A nanobody against a Pseudomonadota transposase

The starting design is a nanobody that sits across a helix and a neighbouring strand of its target, a transposase from Pseudomonadota. All structures and outcomes described here come from computation, and none has been checked by experiment.

Target sequence: MPYIGNRLADILCEHHERTVGNDNCVSFERLKLQIPADGTRPHYVKRRVRVHRYVDGSLAVFYGPRLLSRHDVNGAPLGVPVQLAA

Starting nanobody: QVQLVESGGGSVQAGGSLRLSCAASGRTSSIYATAWFRQAPGKERENVAVIEKRDGKTYYAESVKGRFTISRDNAKNTVYLQMNSLKPEDTAVYYCAALARRSSSSSGKHRRLYWGQGTQVTVSS

The two are predicted to dock like this:
Amino acid sequence: MPYIGNRLADILCEHHERTVGNDNCVSFERLKLQIPADGTRPHYVKRRVRVHRYVDGSLAVFYGPRLLSRHDVNGAPLGVPVQLAA
Amino acid sequence: QVQLVESGGGSVQAGGSLRLSCAASGRTSSIYATAWFRQAPGKERENVAVIEKRDGKTYYAESVKGRFTISRDNAKNTVYLQMNSLKPEDTAVYYCAALARRSSSSSGKHRRLYWGQGTQVTVSS
Repeated sequence: MPYIGNRLADILCEHHERTVGNDNCVSFERLKLQIPADGTRPHYVKRRVRVHRYVDGSLAVFYGPRLLSRHDVNGAPLGVPVQLAA
Repeated sequence: QVQLVESGGGSVQAGGSLRLSCAASGRTSSIYATAWFRQAPGKERENVAVIEKRDGKTYYAESVKGRFTISRDNAKNTVYLQMNSLKPEDTAVYYCAALARRSSSSSGKHRRLYWGQGTQVTVSS
């Protein structure tokens, strides 16, 4: 489901491109970010994803417009919020 | 690759005004947006205002709307925060931040936030 985010947080977040590893995780600054399974795909191995780092240090992993996962500053998973379509 | 220096902080009585400046140097053409943040003791850092480089569009936190104005002078590579009708709750360290393309990336797929050192604003009642 496409993410429709907070405008200010998205304007100011860092973007880092990464390739998803064979364990379906993204390596980011010594963190291993687990991408959960979802109903649209079994995994994202070898796909290019965008890691967002927000000013509070939290992280999100996107595949195009799709939010795959969120993580705290230590890489621990956070819940994916319910998103309203535009 | 982008350096930011804040200035203009200080002490002022409630109801007063201050103007903060954020002078950018280095690869300033790579900046997508510049923002002001503030952090009061014991509180989380919060975004106060943002100006986008491309179209000059501005955004404000609700707590400062109508009192603070973010603006820019492109010839000086400087972004300003005009703070009017100051209140004691505006007391904080104010930081300038710029979102810019990383110098090692040619595609714009990598963006990094660069921070200034901060400038103290103190508003006494």

Residues are numbered sequentially along each chain, without an antibody numbering scheme, and all mutations are in the binder. CDR2 covers the target's Arg7, Leu8 and Ile11, with binder Glu52 forming a salt bridge to the arginine. Just beyond the helix, target Leu12 lies among the binder's Ala35, Phe37, Val50 and Leu99. CDR3 follows the target strand from Glu14 to Glu17, making backbone hydrogen bonds, while framework Phe37 and Trp115 meet target Val55.

1. The first candidate changes CDR3, with lysine in place of Leu99, glycine in place of Lys109 and isoleucine in place of Leu113. Predicted affinity is far lower than for the start, which remains the running best. No reliable pose emerges, so only the old contacts offer clues. A charge where Leu99 meets target Leu12 is probably costly, and glycine cannot reproduce the salt bridge from Lys109 to target Glu17.

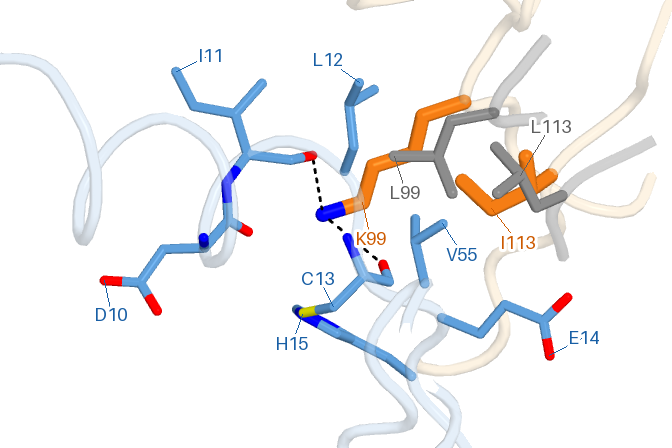
Lysine in place of Leu99 and isoleucine in place of Leu113 near target Leu12 and Glu14, with old side chains gray, new ones orange and target residues blue. In every panel, a dashed line is a polar contact in that particular model; the text counts only contacts that most of the models share.

2. With leucine in place of Val50 in CDR2, and valine in place of Leu99 and isoleucine in place of Arg111 in CDR3, this candidate comes out ahead in the prediction. Leu50 reaches target Ile11 as well as Leu8 and Leu12. Val99 still meets target Leu12, and Ile111 keeps the backbone pairing with target His15. Binder Asn47 and Leu113 also gain contact with target Leu12. Fuller coverage of this hydrophobic patch may explain the gain, and all three mutations enter the running best.

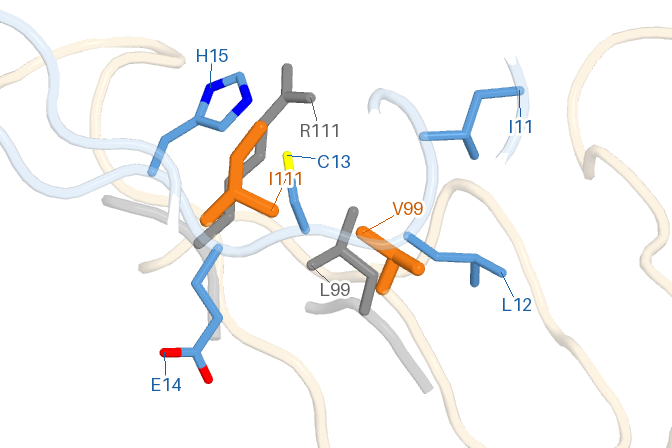
Isoleucine in place of Arg111 and valine in place of Leu99, beside target Ile11 through His15.

3. Aspartate in place of Glu52, phenylalanine in place of Tyr59 and alanine in place of Leu113 lower predicted affinity sharply. The candidate cannot be placed with confidence. In the running best, Glu52 now only grazes target Ile11, CDR2's Tyr59 lies against the helix, and Leu113 covers target Leu12 through Glu14. Alanine would give up much of that coverage, although the CDR2 mutations may share the blame.

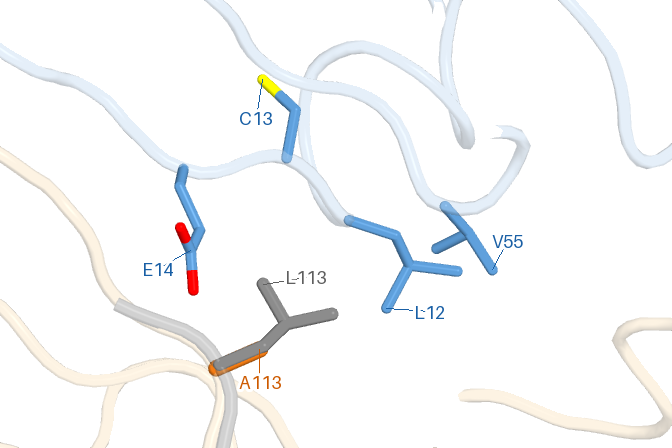
Alanine in place of Leu113, laid onto the earlier design's pose beside target Leu12, Cys13, Glu14 and Val55.

4. Valine in place of Leu50, together with serine in place of His110 in CDR3, comes out behind in the prediction. Both smaller side chains reach less of the target: valine loses target Ile11, and serine keeps target His16 but loses Glu17. The backbone hydrogen bond from Leu113 to target Glu14 also goes, so the cost may be spread over helix and strand.

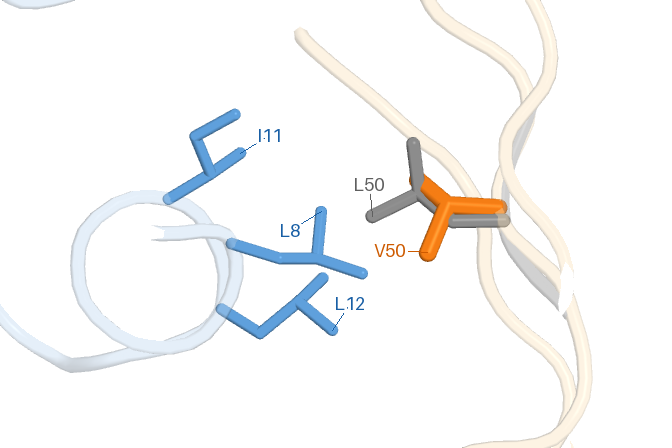
Valine in place of Leu50, with target Leu8, Ile11 and Leu12.

5. Next come arginine in place of Glu52 and valine in place of Ile111, and predicted affinity is much lower. There is no dependable pose to inspect. Ile111 pairs with target His15 through its backbone, which valine should also manage. Suspicion therefore falls on the arginine, which adds positive charge to CDR2, where binder Lys57 already lies close to target Arg7.

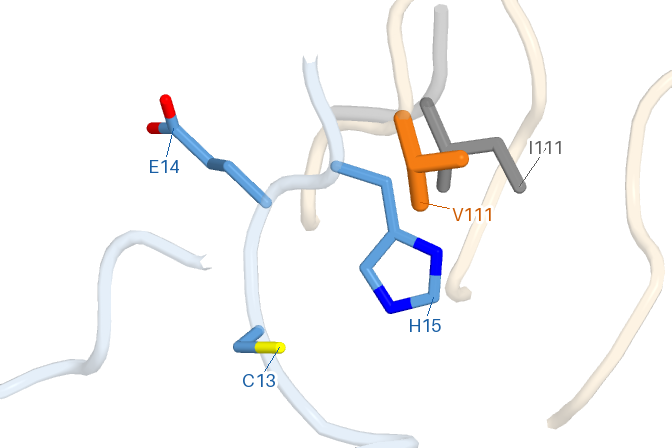
Valine in place of Ile111, with target Cys13, Glu14 and His15.

6. Pairing arginine in place of Glu52 with asparagine in place of Ser106 leaves the candidate far behind in the prediction. Arg52 loses the glutamate's light touch on target Ile11, and position 106 in CDR3 has no lasting contact before or after. The nanobody shifts, bringing its Arg45 onto target Val55 and moving its Lys57 away from target Arg7. Charge repulsion would fit both Arg52 candidates, though neither tests that mutation alone.

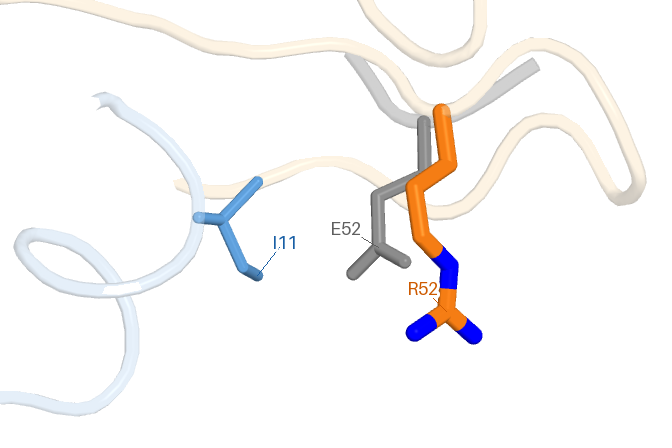
Arginine in place of Glu52, with target Ile11.

7. With serine in place of Lys57 in CDR2 and glutamate in place of Arg112 in CDR3, predicted affinity is lower. Serine removes a like charge near target Arg7, which ought to help. However, Arg112 hydrogen-bonds to the backbone of target His15 and rests against His16, whereas glutamate merely brushes target Glu14, another acid. Leu113 also loses its backbone hydrogen bond. These losses apparently outweigh new strand contacts from binder Gly108 and Lys109.

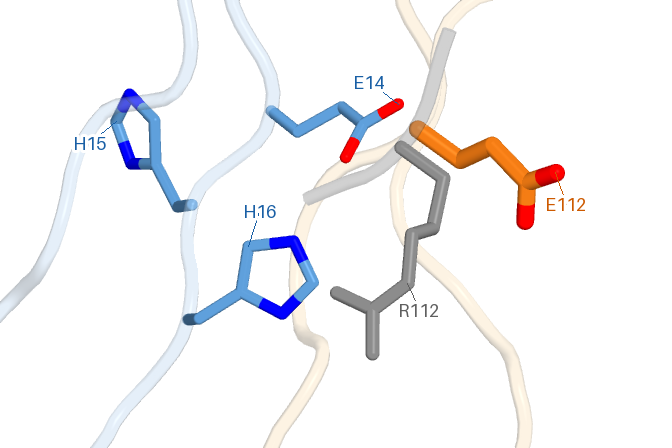
Glutamate in place of Arg112, with target Glu14, His15 and His16.

8. Asparagine in place of Val99 and asparagine in place of His110 give higher predicted affinity. Asn99 stays against target Leu12 and adds hydrogen bonds to the backbone of target Ile11 and Cys13, which a valine side chain cannot make. Asn110 trades the histidine's packing for a hydrogen bond to the backbone of target Glu17. Amides seem well matched to this accessible main chain, despite some lost packing by binder Asn47 and Leu113. Their contributions cannot be separated, and both join the running best.

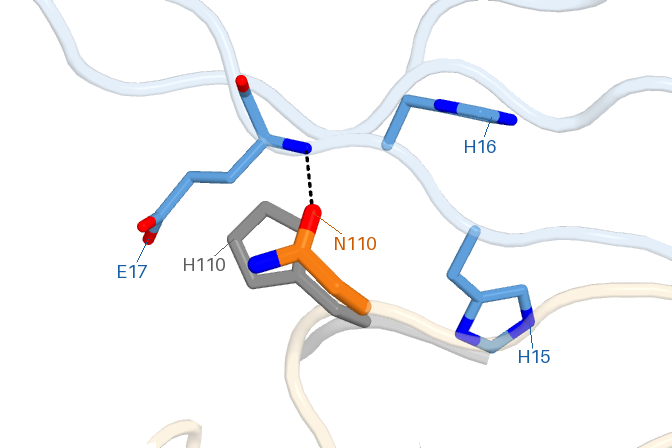
Asparagine in place of His110, with target His15, His16 and Glu17.

9. This candidate carries tyrosine in place of Gly108 and isoleucine in place of Leu113, both in CDR3, and comes out behind in the prediction. Where glycine has no persistent contact, Tyr108 makes a backbone hydrogen bond to target His15, and Ile113 adds contact with target Cys13. Meanwhile, Asn99 loses its bond to that cysteine and Glu52 its packing against target Ile11. The local gains may come at the expense of the fit nearer the helix.

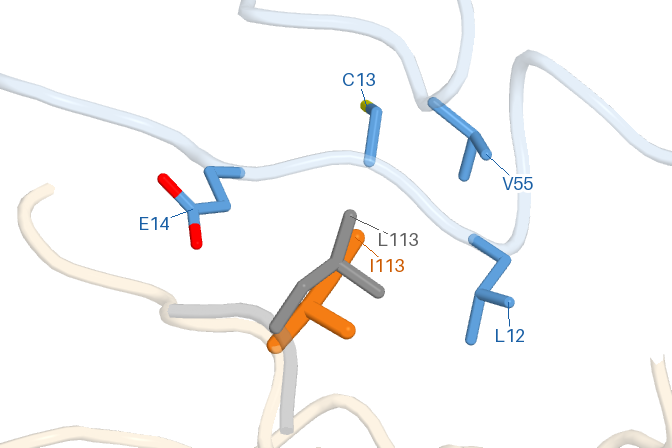
Isoleucine in place of Leu113, with target Leu12, Cys13, Glu14 and Val55.

10. Leucine in place of Glu52, tyrosine in place of Gly108 and glycine in place of Lys109 bring a large drop in predicted affinity. Tyr108 reaches target Pro2, but Leu52 only skims target Ile11, and Gly109 replaces the salt bridge to target Glu17 with a backbone hydrogen bond. Leu50 also loses target Leu8, and Asn99 its bond to target Cys13. The new contacts seem a poor exchange for the central ones.

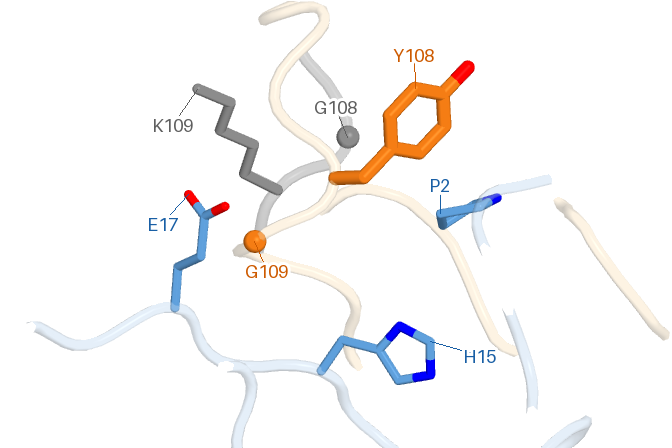
Glycine in place of Lys109 and tyrosine in place of Gly108, with target Pro2, His15 and Glu17.

11. With isoleucine in place of Leu50 and valine in place of Ile111, predicted affinity is essentially unchanged, and the running best stands. Ile50 touches target Leu8 and Ile11 more lightly, perhaps offset by binder Ala35 meeting target Leu12. Val111 keeps both the packing and the backbone pairing with target His15. That tolerance strengthens the suspicion that Arg52 is the trouble in candidate 5.

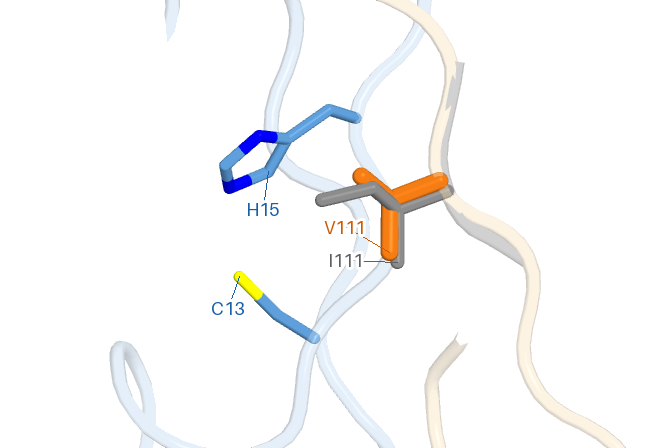
Valine in place of Ile111, beside target Cys13 and His15.

12. Glycine in place of Lys109, combined with isoleucine in place of Leu113, falls behind in the prediction. Ile113 retains the leucine's contacts and adds target Cys13, while Gly109 makes only glancing contact with target His15 through Glu17. The missing salt bridge is the simplest explanation, although a cost from isoleucine's branching close to the backbone cannot be excluded.

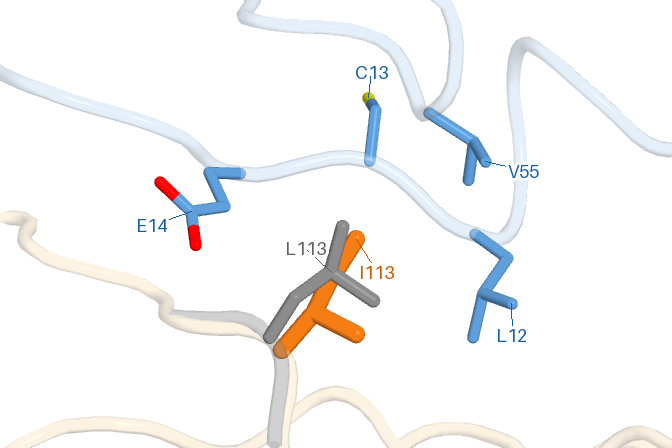
Isoleucine in place of Leu113, beside target Leu12 through Glu14 and Val55.

13. Here the mutations are valine in place of Leu50, tyrosine in place of Gly108 and glycine in place of Lys109, and predicted affinity is far lower. The tyrosine finds a broad new surface, including target Arg48, Val49 and Arg50. Yet Val50 exchanges target Ile11 for Leu12, the salt bridge to target Glu17 disappears, and Asn99 loses its bond to target Cys13. Extra contact at the rim does not appear to repay these losses.

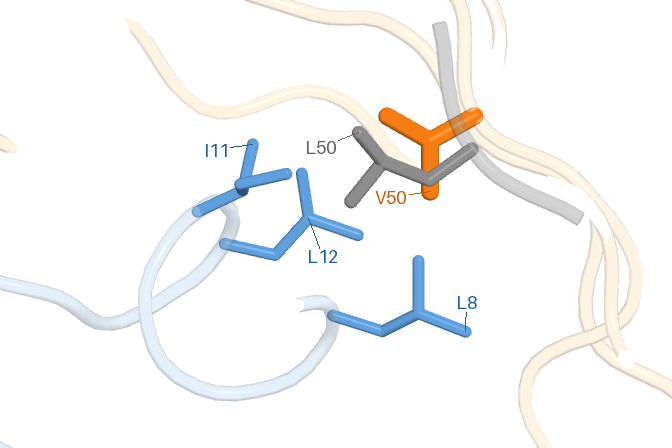
Valine in place of Leu50, beside target Leu8, Ile11 and Leu12.

14. Leucine in place of Tyr59, tryptophan in place of Ala97 and phenylalanine in place of Leu113 put the candidate far behind in the prediction. At the base of CDR3, where alanine hardly reaches the target, Trp97 lies against target Ile11 and Leu12, and Phe113 extends to target Tyr54 and Val55. But Leu59 loses target Ile11, Leu50 loses target Leu8, and Asn99 gives up target Leu12 and Cys13. The added rings may crowd out their neighbours.

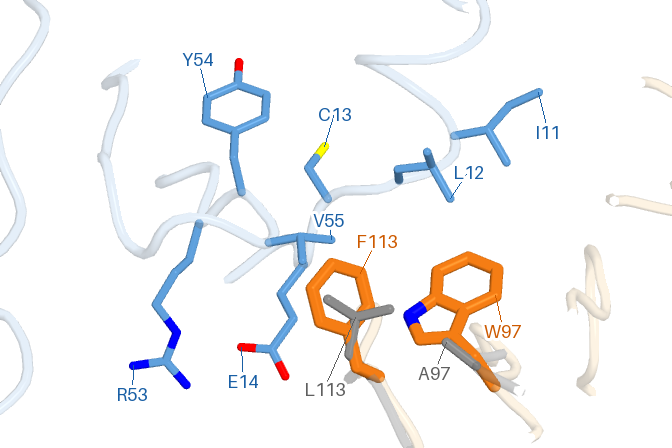
Phenylalanine in place of Leu113 and tryptophan in place of Ala97, with target Ile11 through Glu14 and Arg53 through Val55.

15. With valine in place of Ala97, lysine in place of Arg112 and aspartate in place of Leu113, predicted affinity is much lower. No trustworthy pose is available. In the running best, Arg112 rests on target His16, and Leu113 on target Leu12 and Glu14. Aspartate is the likeliest culprit, since it would set a negative charge beside both a hydrophobic side chain and an acid.

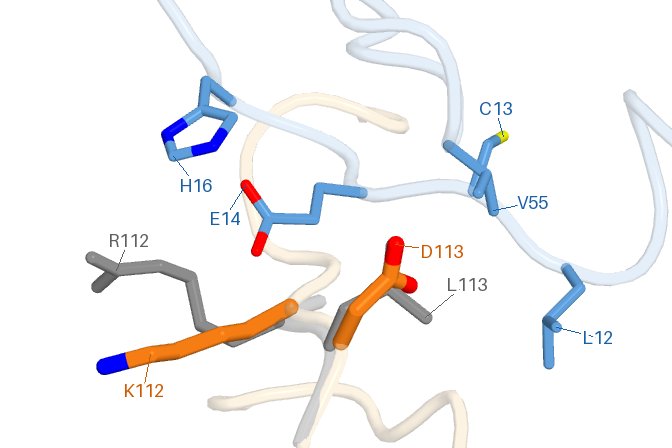
Aspartate in place of Leu113 and lysine in place of Arg112, laid onto the earlier design's pose near target Leu12, Glu14 and His16.

16. Valine in place of Leu50 and tyrosine in place of Gly108 come out behind in the prediction. Tyr108 gains a backbone hydrogen bond to target His15, but positions 50 and 52 lose their packing against target Ile11, and Asn99 its bond to target Cys13. Candidate 13 differs only in having glycine at 109 and falls further, which supports a real contribution from Lys109 in this background, probably through its salt bridge.

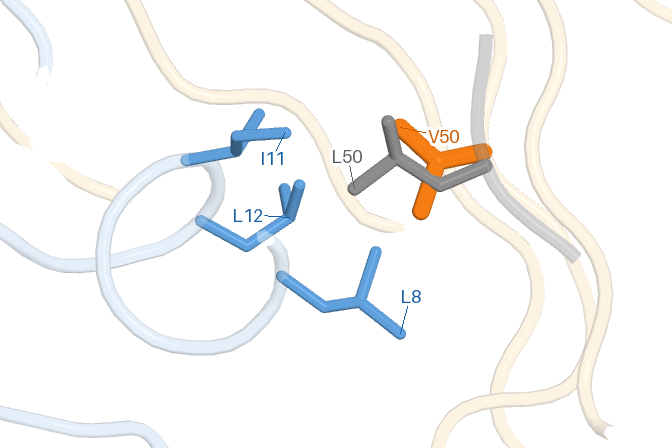
Valine in place of Leu50, shown with target Leu8, Ile11 and Leu12.

17. Aspartate in place of Tyr59 and proline in place of Asn110 give far lower predicted affinity. The binding geometry is too uncertain to read. Aspartate would replace an aromatic ring against target Leu8 and Ile11 with a short charged group. Proline cannot donate the asparagine's hydrogen bond to target Glu17 and may distort CDR3. Either could account for the drop.

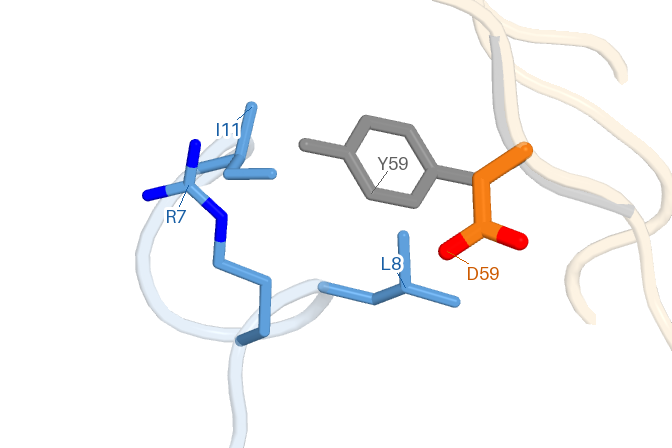
Aspartate in place of Tyr59, laid onto the earlier design's pose beside target Arg7, Leu8 and Ile11.

The best design overall is candidate 8, which differs from the start by Leu50, Asn99, Asn110 and Ile111. Its predicted affinity is far higher than the starting nanobody's, and its interface is modelled with moderate confidence.

Final sequence: QVQLVESGGGSVQAGGSLRLSCAASGRTSSIYATAWFRQAPGKERENVALIEKRDGKTYYAESVKGRFTISRDNAKNTVYLQMNSLKPEDTAVYYCAANARRSSSSSGKNIRLYWGQGTQVTVSS

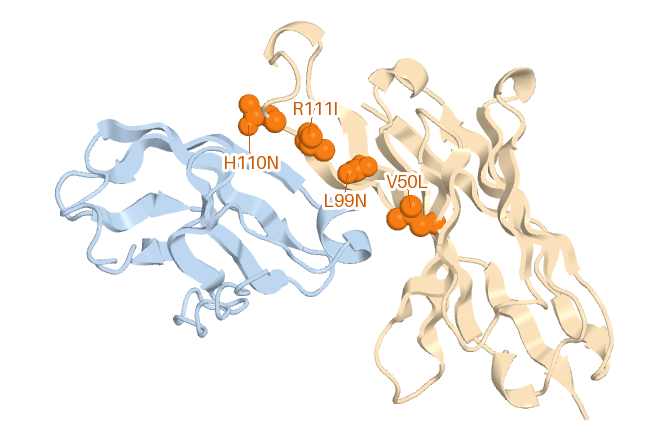
The whole final complex, with the target pale blue, the binder pale orange and the side chains that differ from the start as orange spheres.

For this target, the predictions favor hydrophobic cover over the helix and hydrogen bonding along the adjoining backbone, though most evidence comes from combined mutations. Binder Leu50 and Tyr59 cover target Leu8 and Ile11, with isoleucine tolerated at 50 and Glu52 alongside. Framework Phe37 and Trp115 meet target Val55, and binder Leu113 spans target Leu12 and Glu14. In CDR3, the favored combination has asparagines at 99 and 110 to bond to the target backbone, Lys109 to pair with target Glu17 and Arg112 against target His16. Position 111 bonds through its backbone and accepts isoleucine or valine.

The predictions disfavor candidates that add charge against the hydrophobic patch, put arginine at binder position 52, shrink Leu50 to valine or remove the Lys109 side chain. They also disfavor those with large aromatic residues at binder positions 97, 108 or 113, whose new contacts come with losses at the centre of the interface.